# Redesigning a minibinder for a bacterial universal stress protein

The target is a bacterial universal stress protein.

Target sequence: MKILAATSGSMPAKERADYIISLAEKLGAELVVLHVINKQDDYSNGEKALDIFRFKGRGERIKTIFRVGNITDTISNTAESENADLILVGIEGGLDSLNNICRGIARNTSIPIVLVPDI

Starting binder sequence: SRERRRRRRRRLELLFRTAVLQMEEFGIDSVDEAMEFVAPFFEDDNEEDEQELRRMLREHQEQQ

Predicted complex (target, then binder):
Amino acid sequence: MKILAATSGSMPAKERADYIISLAEKLGAELVVLHVINKQDDYSNGEKALDIFRFKGRGERIKTIFRVGNITDTISNTAESENADLILVGIEGGLDSLNNICRGIARNTSIPIVLVPDI
Amino acid sequence: SRERRRRRRRRLELLFRTAVLQMEEFGIDSVDEAMEFVAPFFEDDNEEDEQELRRMLREHQEQQ
């Protein structure tokens, strides 16, 4: 079983990263972390966002993917190409923005989407 | 088709397991609140899946 955790924009809090890793472990799932940006000049923020997961996965490397493109298309395409069974999306940017992102993802894939509660 | 129904059932059970774990981690003891995080995208023709997930979560709480 494989989980894709999708992040965009700001760096996730340590507590959110810890939860995502713990959730994958309790579900008996392999974890892949995707960071997506629309603009290439935000590259350094993408590496910082992925670094937090790299530290937490010391025993087994957590696969990290950095992509540039349309947010929702990239998430759905990556989830399909990685054969993910579940997509995790954080509650960032407010409920309306998050609903639009999740609807965009659902338009292109039937992989279930779960919102990670705000910590 | 039979394969489509099996895939649908597997996804429903995954959502249930994830909801239970989130309820435990965040101290959520309401099915309505739990559903906000695991079923926000049950669209139009998925009302049956939403009702089934709610039933599974209620049964889980009764066993606690």

The structures and binding effects described here, however plausible, are computed predictions rather than measurements.

## Trial 1

The binder takes four changes: Leu14 to His, Leu21 to Phe, Phe26 to Val and Phe37 to Leu. On the target, Leu14 touches Met1, Asp85 and Leu86; Leu21 touches Leu23, Lys26 and Leu27; Phe26 covers Tyr19, Pro117 and Ile119; and Phe37 lies against Leu115 and Pro117, with a backbone hydrogen bond to Leu115.

Predicted affinity falls sharply, and the model finds no reliable placement for the variant. Reshaping so much nonpolar contact probably spoils the fit, though no single change can be blamed.

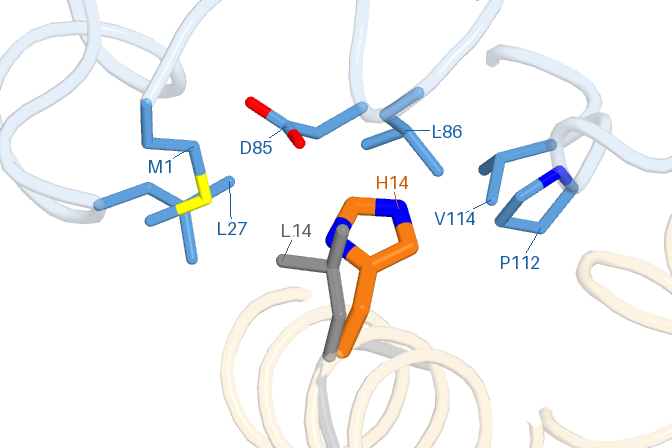
Leu14 to His, overlaid on the parent's pose near target Met1, Asp85 and Leu86, with the old side chain gray, the new one orange and target residues blue. Throughout, dashed lines are the polar contacts of just the one model drawn; some don't hold up in repeat predictions, and the text doesn't count them.

## Trial 2

The changes are Leu15 to Met, Glu25 to Trp, Phe26 to Met and Phe41 to Met. Leu15 rests on target Pro112, Glu25 on target Tyr19, Phe26 on target Tyr19, Pro117 and Ile119, and Phe41 on target Cys102, Ile113 and Leu115.

The variant is inferior by the score and is dropped. Met15 and Trp25 keep the old partners, but Met26 reaches only target Pro117, Met41 settles on target Pro112 and Ile113, and binder Leu14 loses target Leu86. Thinner packing may explain the loss.

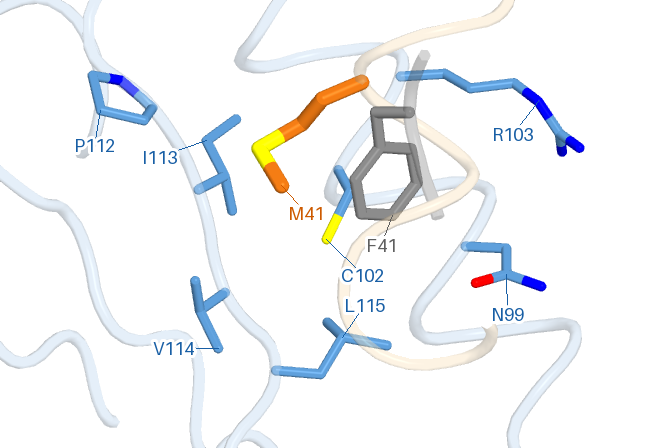
Phe41 to Met, with target Cys102, Pro112, Ile113 and Leu115.

## Trial 3

The only change is Phe37 to Tyr, in the binder's second helix. The phenylalanine lies against target Leu115 and Pro117, and its backbone hydrogen-bonds to that of Leu115.

By the model, this design is more likely to bind, and it becomes the parent sequence. Tyr37 keeps the same contacts, so they do not explain the gain. A hydroxyl may simply suit a partly exposed ring.

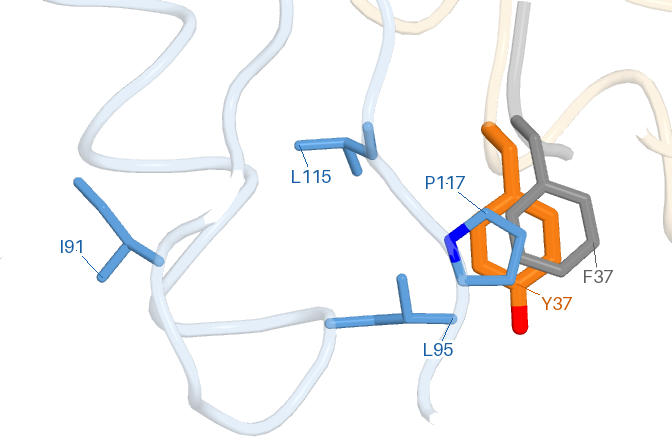
Phe37 to Tyr, with target Leu95, Leu115 and Pro117.

## Trial 4

Gln22 to His alters the binder's first helix. The glutamine touches target Tyr19 and Pro117 and hydrogen-bonds to Tyr19 and the target's Leu115 backbone.

Predicted affinity is essentially unchanged, so Gln22 stays. Histidine preserves these interactions and adds a backbone hydrogen bond with Tyr19. Its ring can donate and accept hydrogen bonds, which presumably lets it stand in for the amide.

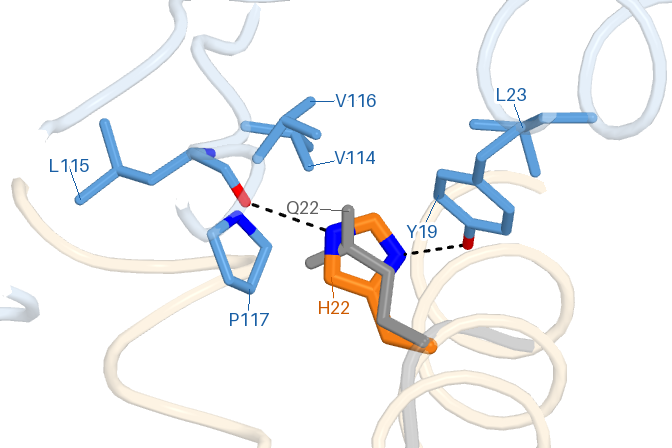
Gln22 to His, with target Tyr19, Leu115 and Pro117.

## Trial 5

This trial combines Arg7 to Thr, Leu15 to Tyr, Thr18 to Val and Val38 to Phe. Arg7 has no lasting contact, Leu15 meets target Pro112, Thr18 meets target Leu23 and Val114, and Val38 only grazes target Ile113.

Predicted affinity is lower than for the parent sequence. Tyr15, Val18 and Phe38 all touch target Val114, while Val18 lacks the Leu23 contact. Binder Pro40 gains target Asn99, and binder Leu14 loses target Asp85. Two new rings around one valine may crowd the interface.

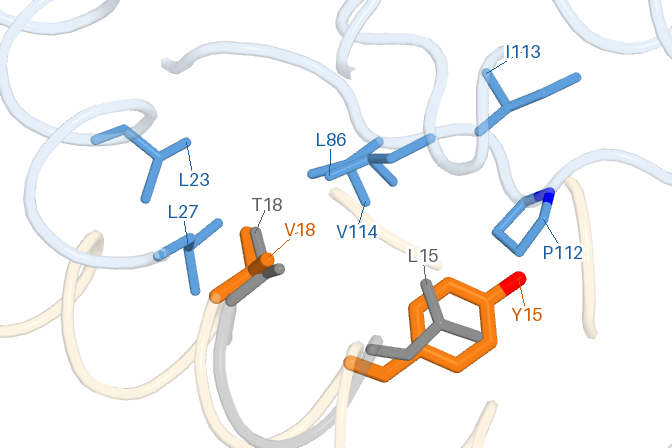
Thr18 to Val and Leu15 to Tyr, with target Leu23, Pro112 and Val114.

## Trial 6

Phe41 to Leu changes a binder loop residue that touches the target in the starting design but has no persistent partner in the current parent sequence.

The two are level by the score, and Phe41 is kept. Leucine does reach Cys102 and Arg103 on a target helix, but this contact apparently adds little.

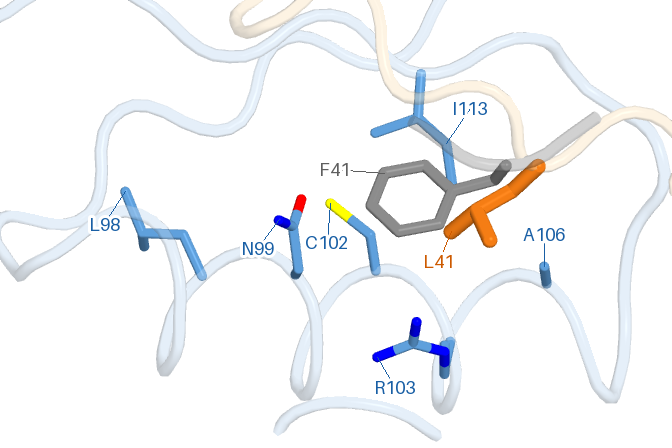
Phe41 to Leu, with target Cys102, Arg103 and Ala106.

## Trial 7

Here the binder receives Glu3 to Arg, Gln22 to Asn, Val38 to Ile and Glu43 to Ser. Only Gln22 is well engaged, with target Tyr19, Leu115 and Pro117. Val38 brushes target Ile113, and neither glutamate holds a contact.

The variant is less likely to bind, by the model. Asn22 still hydrogen-bonds to Tyr19 but loses the packing and the Leu115 bond, and the other new residues scarcely meet the target. Binder Arg17 gains a bond to the target's Lys26 backbone, and binder Thr18 gains target Leu86. The shorter side chain at 22 is the likeliest cause of the decline.

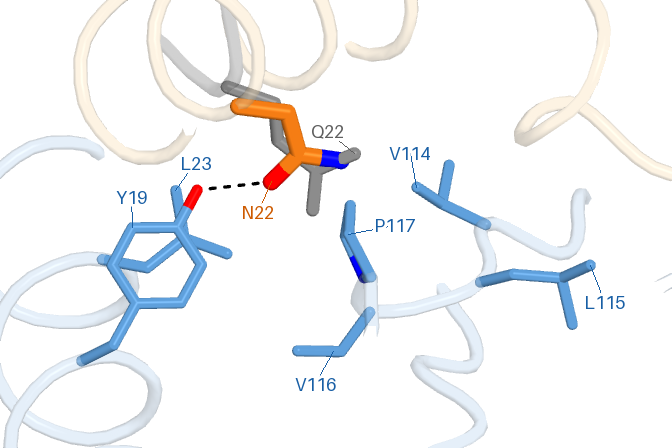
Gln22 to Asn, with target Tyr19, Leu115 and Pro117.

## Trial 8

Four changes fall on the first helix: Leu15 to Lys, Arg17 to Tyr, Glu25 to Asp and Phe26 to Tyr. The first three original residues touch target Pro112, Leu27 and Tyr19 respectively, and Phe26 spans target Tyr19, Pro117 and Ile119.

The result is far inferior by the score, with no dependable model of the complex. A charge beside Pro112 or a hydroxyl near Ile119 could be costly to bury, but there are no contacts to confirm either idea.

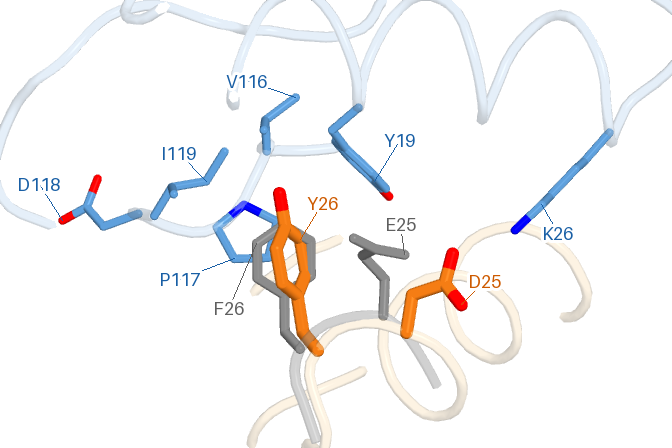
Phe26 to Tyr and Glu25 to Asp, overlaid on the parent's pose near target Tyr19, Pro117 and Ile119.

## Trial 9

Glu36 to Leu replaces a second-helix residue that leans on target Leu95.

Predicted affinity holds steady, and the change is not adopted. Leu36 touches the same residue. Pairing two leucines looks attractive, but the glutamate's methylene groups may already supply what this spot can use.

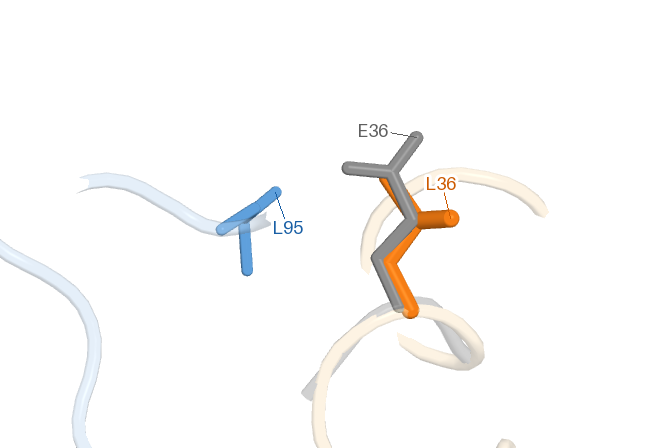
Glu36 to Leu, beside target Leu95.

## Trial 10

Tyr37 to Trp enlarges the binder ring that sits on target Leu115 and Pro117.

By the model, the variant is about as likely to bind as the parent sequence, which keeps its tyrosine. Trp37 retains both contacts and the backbone bond to Leu115, and extends to target Leu95. There seems to be room for a larger aromatic, but no reward.

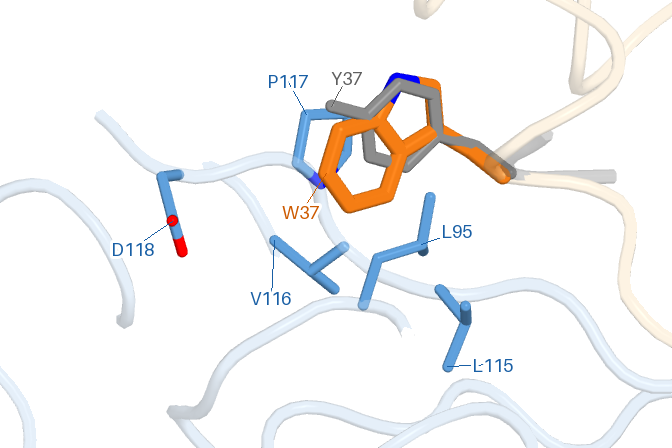
Tyr37 to Trp, with target Leu95, Leu115 and Pro117.

## Trial 11

The changes are Leu14 to Gln, Thr18 to Val, Glu25 to Ile and Ile28 to Val. Leu14 nestles among target Met1, Leu27, Asp85 and Leu86. Thr18 touches target Leu23 and Val114, Glu25 touches target Tyr19, and Ile28 just reaches target Pro117.

Predicted affinity is much lower, and the binder's position becomes uncertain. A polar amide in the largely nonpolar site of Leu14 is a reasonable suspect, particularly as trial 1 also replaces this leucine, but neither trial isolates it.

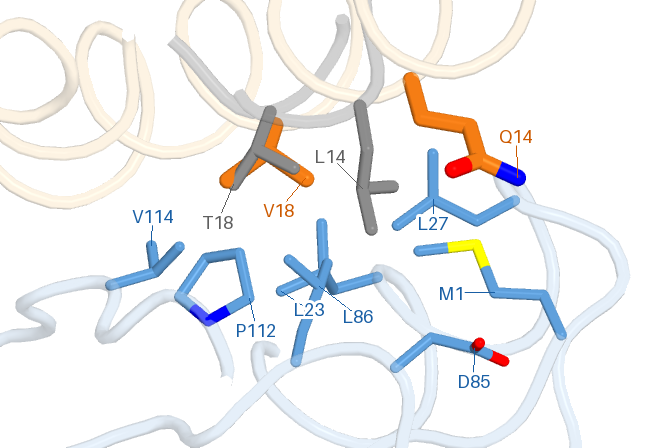
Leu14 to Gln and Thr18 to Val, with target Met1, Leu23, Leu27, Leu86 and Val114.

## Trial 12

Glu25 to Gln removes the charge from a binder side chain lying against target Tyr19.

Predicted affinity hardly moves, and the parent sequence stands. Gln25 makes the same contact, which suggests that the negative charge matters little here.

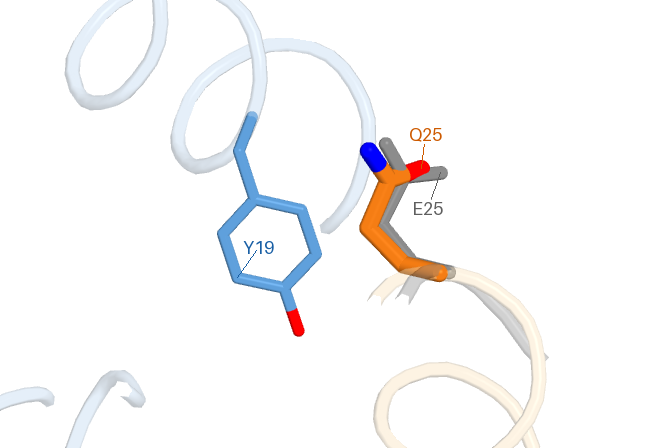
Glu25 to Gln, beside target Tyr19.

## Trial 13

This variant carries Leu15 to Lys, Arg17 to Lys, Glu25 to Leu and Phe41 to Val. Leu15, Arg17 and Glu25 contact target Pro112, Leu27 and Tyr19 respectively, while Phe41 has no stable partner.

Predicted affinity falls. Yet those contacts survive, Leu25 adds target Lys26, Val41 meets target Cys102 and Arg103, and binder Pro40 gains target Cys102 and Leu115. The contacts do not account for the loss, although Lys15, shared with trial 8, may be poorly suited to a nonpolar proline.

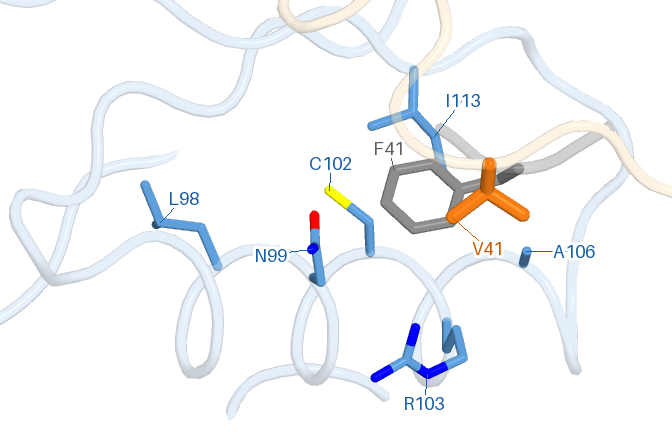
Phe41 to Val, with target Cys102, Arg103 and Ala106.

## Trial 14

Gln22 to Asn now comes alone, shortening the residue that packs against target Tyr19 and Pro117 and hydrogen-bonds to Tyr19 and the Leu115 backbone.

By the model, this design is far less likely to bind. Asn22 bonds to both partners, but the packing disappears and the binder shifts. With one methylene fewer, the amide probably reaches them only at the expense of the surrounding fit. Why the same change costs less alongside the others in trial 7 is unclear.

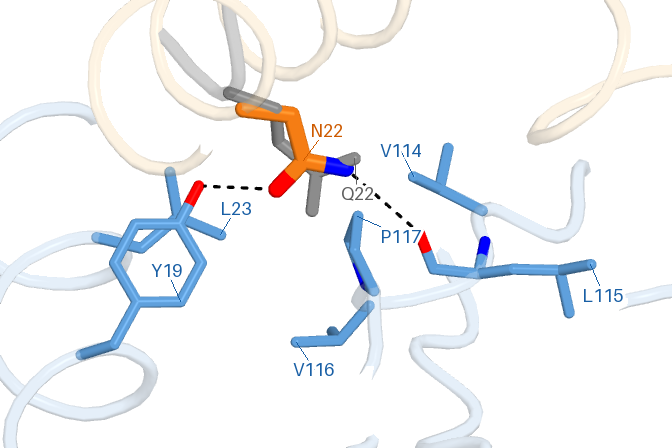
Gln22 to Asn, with target Tyr19, Val114, Leu115 and Pro117.

## Trial 15

The binder takes Gln22 to His, Glu25 to Arg, Ala39 to Tyr and Phe42 to Asp. Gln22 links target Tyr19, Leu115 and Pro117, and Glu25 touches Tyr19. Ala39 and Phe42, in the binder's loop, make no lasting contact.

Predicted affinity rises, and all four changes enter the parent sequence. His22 repeats its trial 4 interactions and adds target Val114, Arg25 stays on Tyr19, Tyr39 remains unengaged, and Asp42 skims target Asn99 and Arg103. Binder Arg17 also bonds to the target's Lys26 backbone. Since His22 alone is neutral, the gain seems to need at least one other change, perhaps through attraction between Asp42 and Arg103.

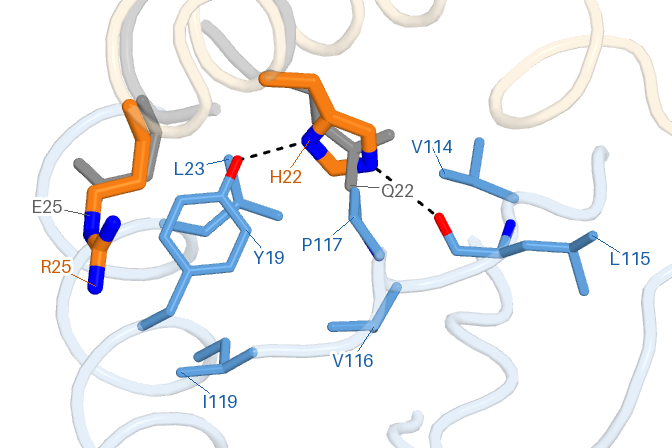
Gln22 to His and Glu25 to Arg, with target Tyr19, Val114, Leu115 and Pro117.

## Trial 16

Thr18 to Val swaps a hydroxyl for a methyl where the binder meets target Leu23 and Val114.

The variant is comparable by the score, so Thr18 remains. Val18 keeps only the Val114 contact, but its similar shape seems sufficient. This points toward the accompanying changes as the trouble in trials 5 and 11, although the parent sequence differs there.

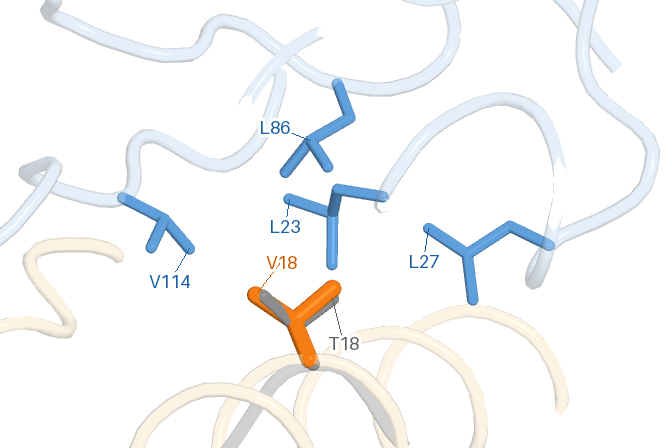
Thr18 to Val, with target Leu23 and Val114.

## Trial 17

Pro40 to Gly removes a ring in the binder's loop that rests against target Cys102 and Leu115.

Predicted affinity is about the same, and the proline is retained. Gly40 makes only a glancing contact with target Pro112, so the proline's packing appears dispensable.

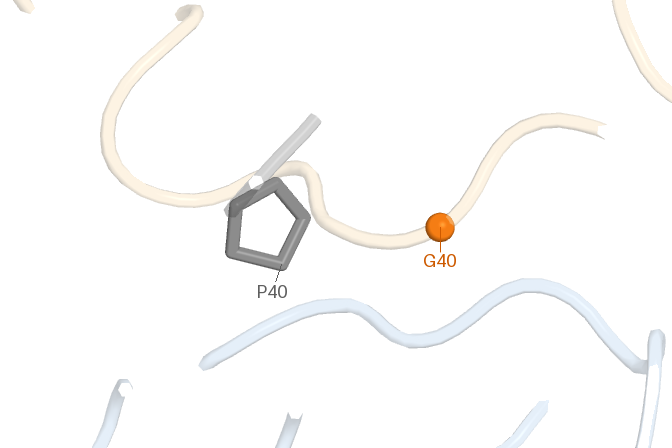
Pro40 to Gly, with the parent binder overlaid on the new pose and no target residue near enough to draw.

## The best design and what the target favors

The best design comes from trial 15 and is far superior to the start by the score. It carries Gln22 to His, Glu25 to Arg, Phe37 to Tyr, Ala39 to Tyr and Phe42 to Asp.

Final binder sequence: SRERRRRRRRRLELLFRTAVLHMERFGIDSVDEAMEYVYPFDEDDNEEDEQELRRMLREHQEQQ

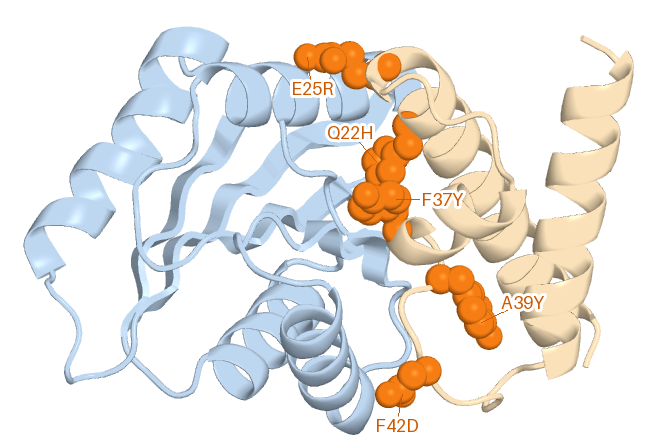
The final complex, with the target pale blue, the binder pale orange and side chains that differ from the start as orange spheres.

The predictions favor a binder that covers the target's helix at Tyr19, Leu23 and Leu27 and its nonpolar stretch from Pro112 to Pro117. Binder Leu14, Leu15, Leu21 and Phe26 supply much of that cover, with a small branched residue, Thr or Val, at 18. Every variant replacing any of those four has lower predicted affinity, though none is tested alone.

Two binder positions also hydrogen-bond to the backbone of target Leu115. Position 22 favors His or Gln, polar side chains large enough to bond and pack at once. Position 37 favors an aromatic ring, with Tyr ahead of Phe and Trp about equal to Tyr. Positions 25, 36, 40 and 41 tolerate the single changes tried.

The predictions argue most clearly against Asn at 22, and more tentatively against polar residues at 14 or 15 and bulky rings at 15 and 38 together. Extra contacts at the rim do not by themselves raise predicted affinity.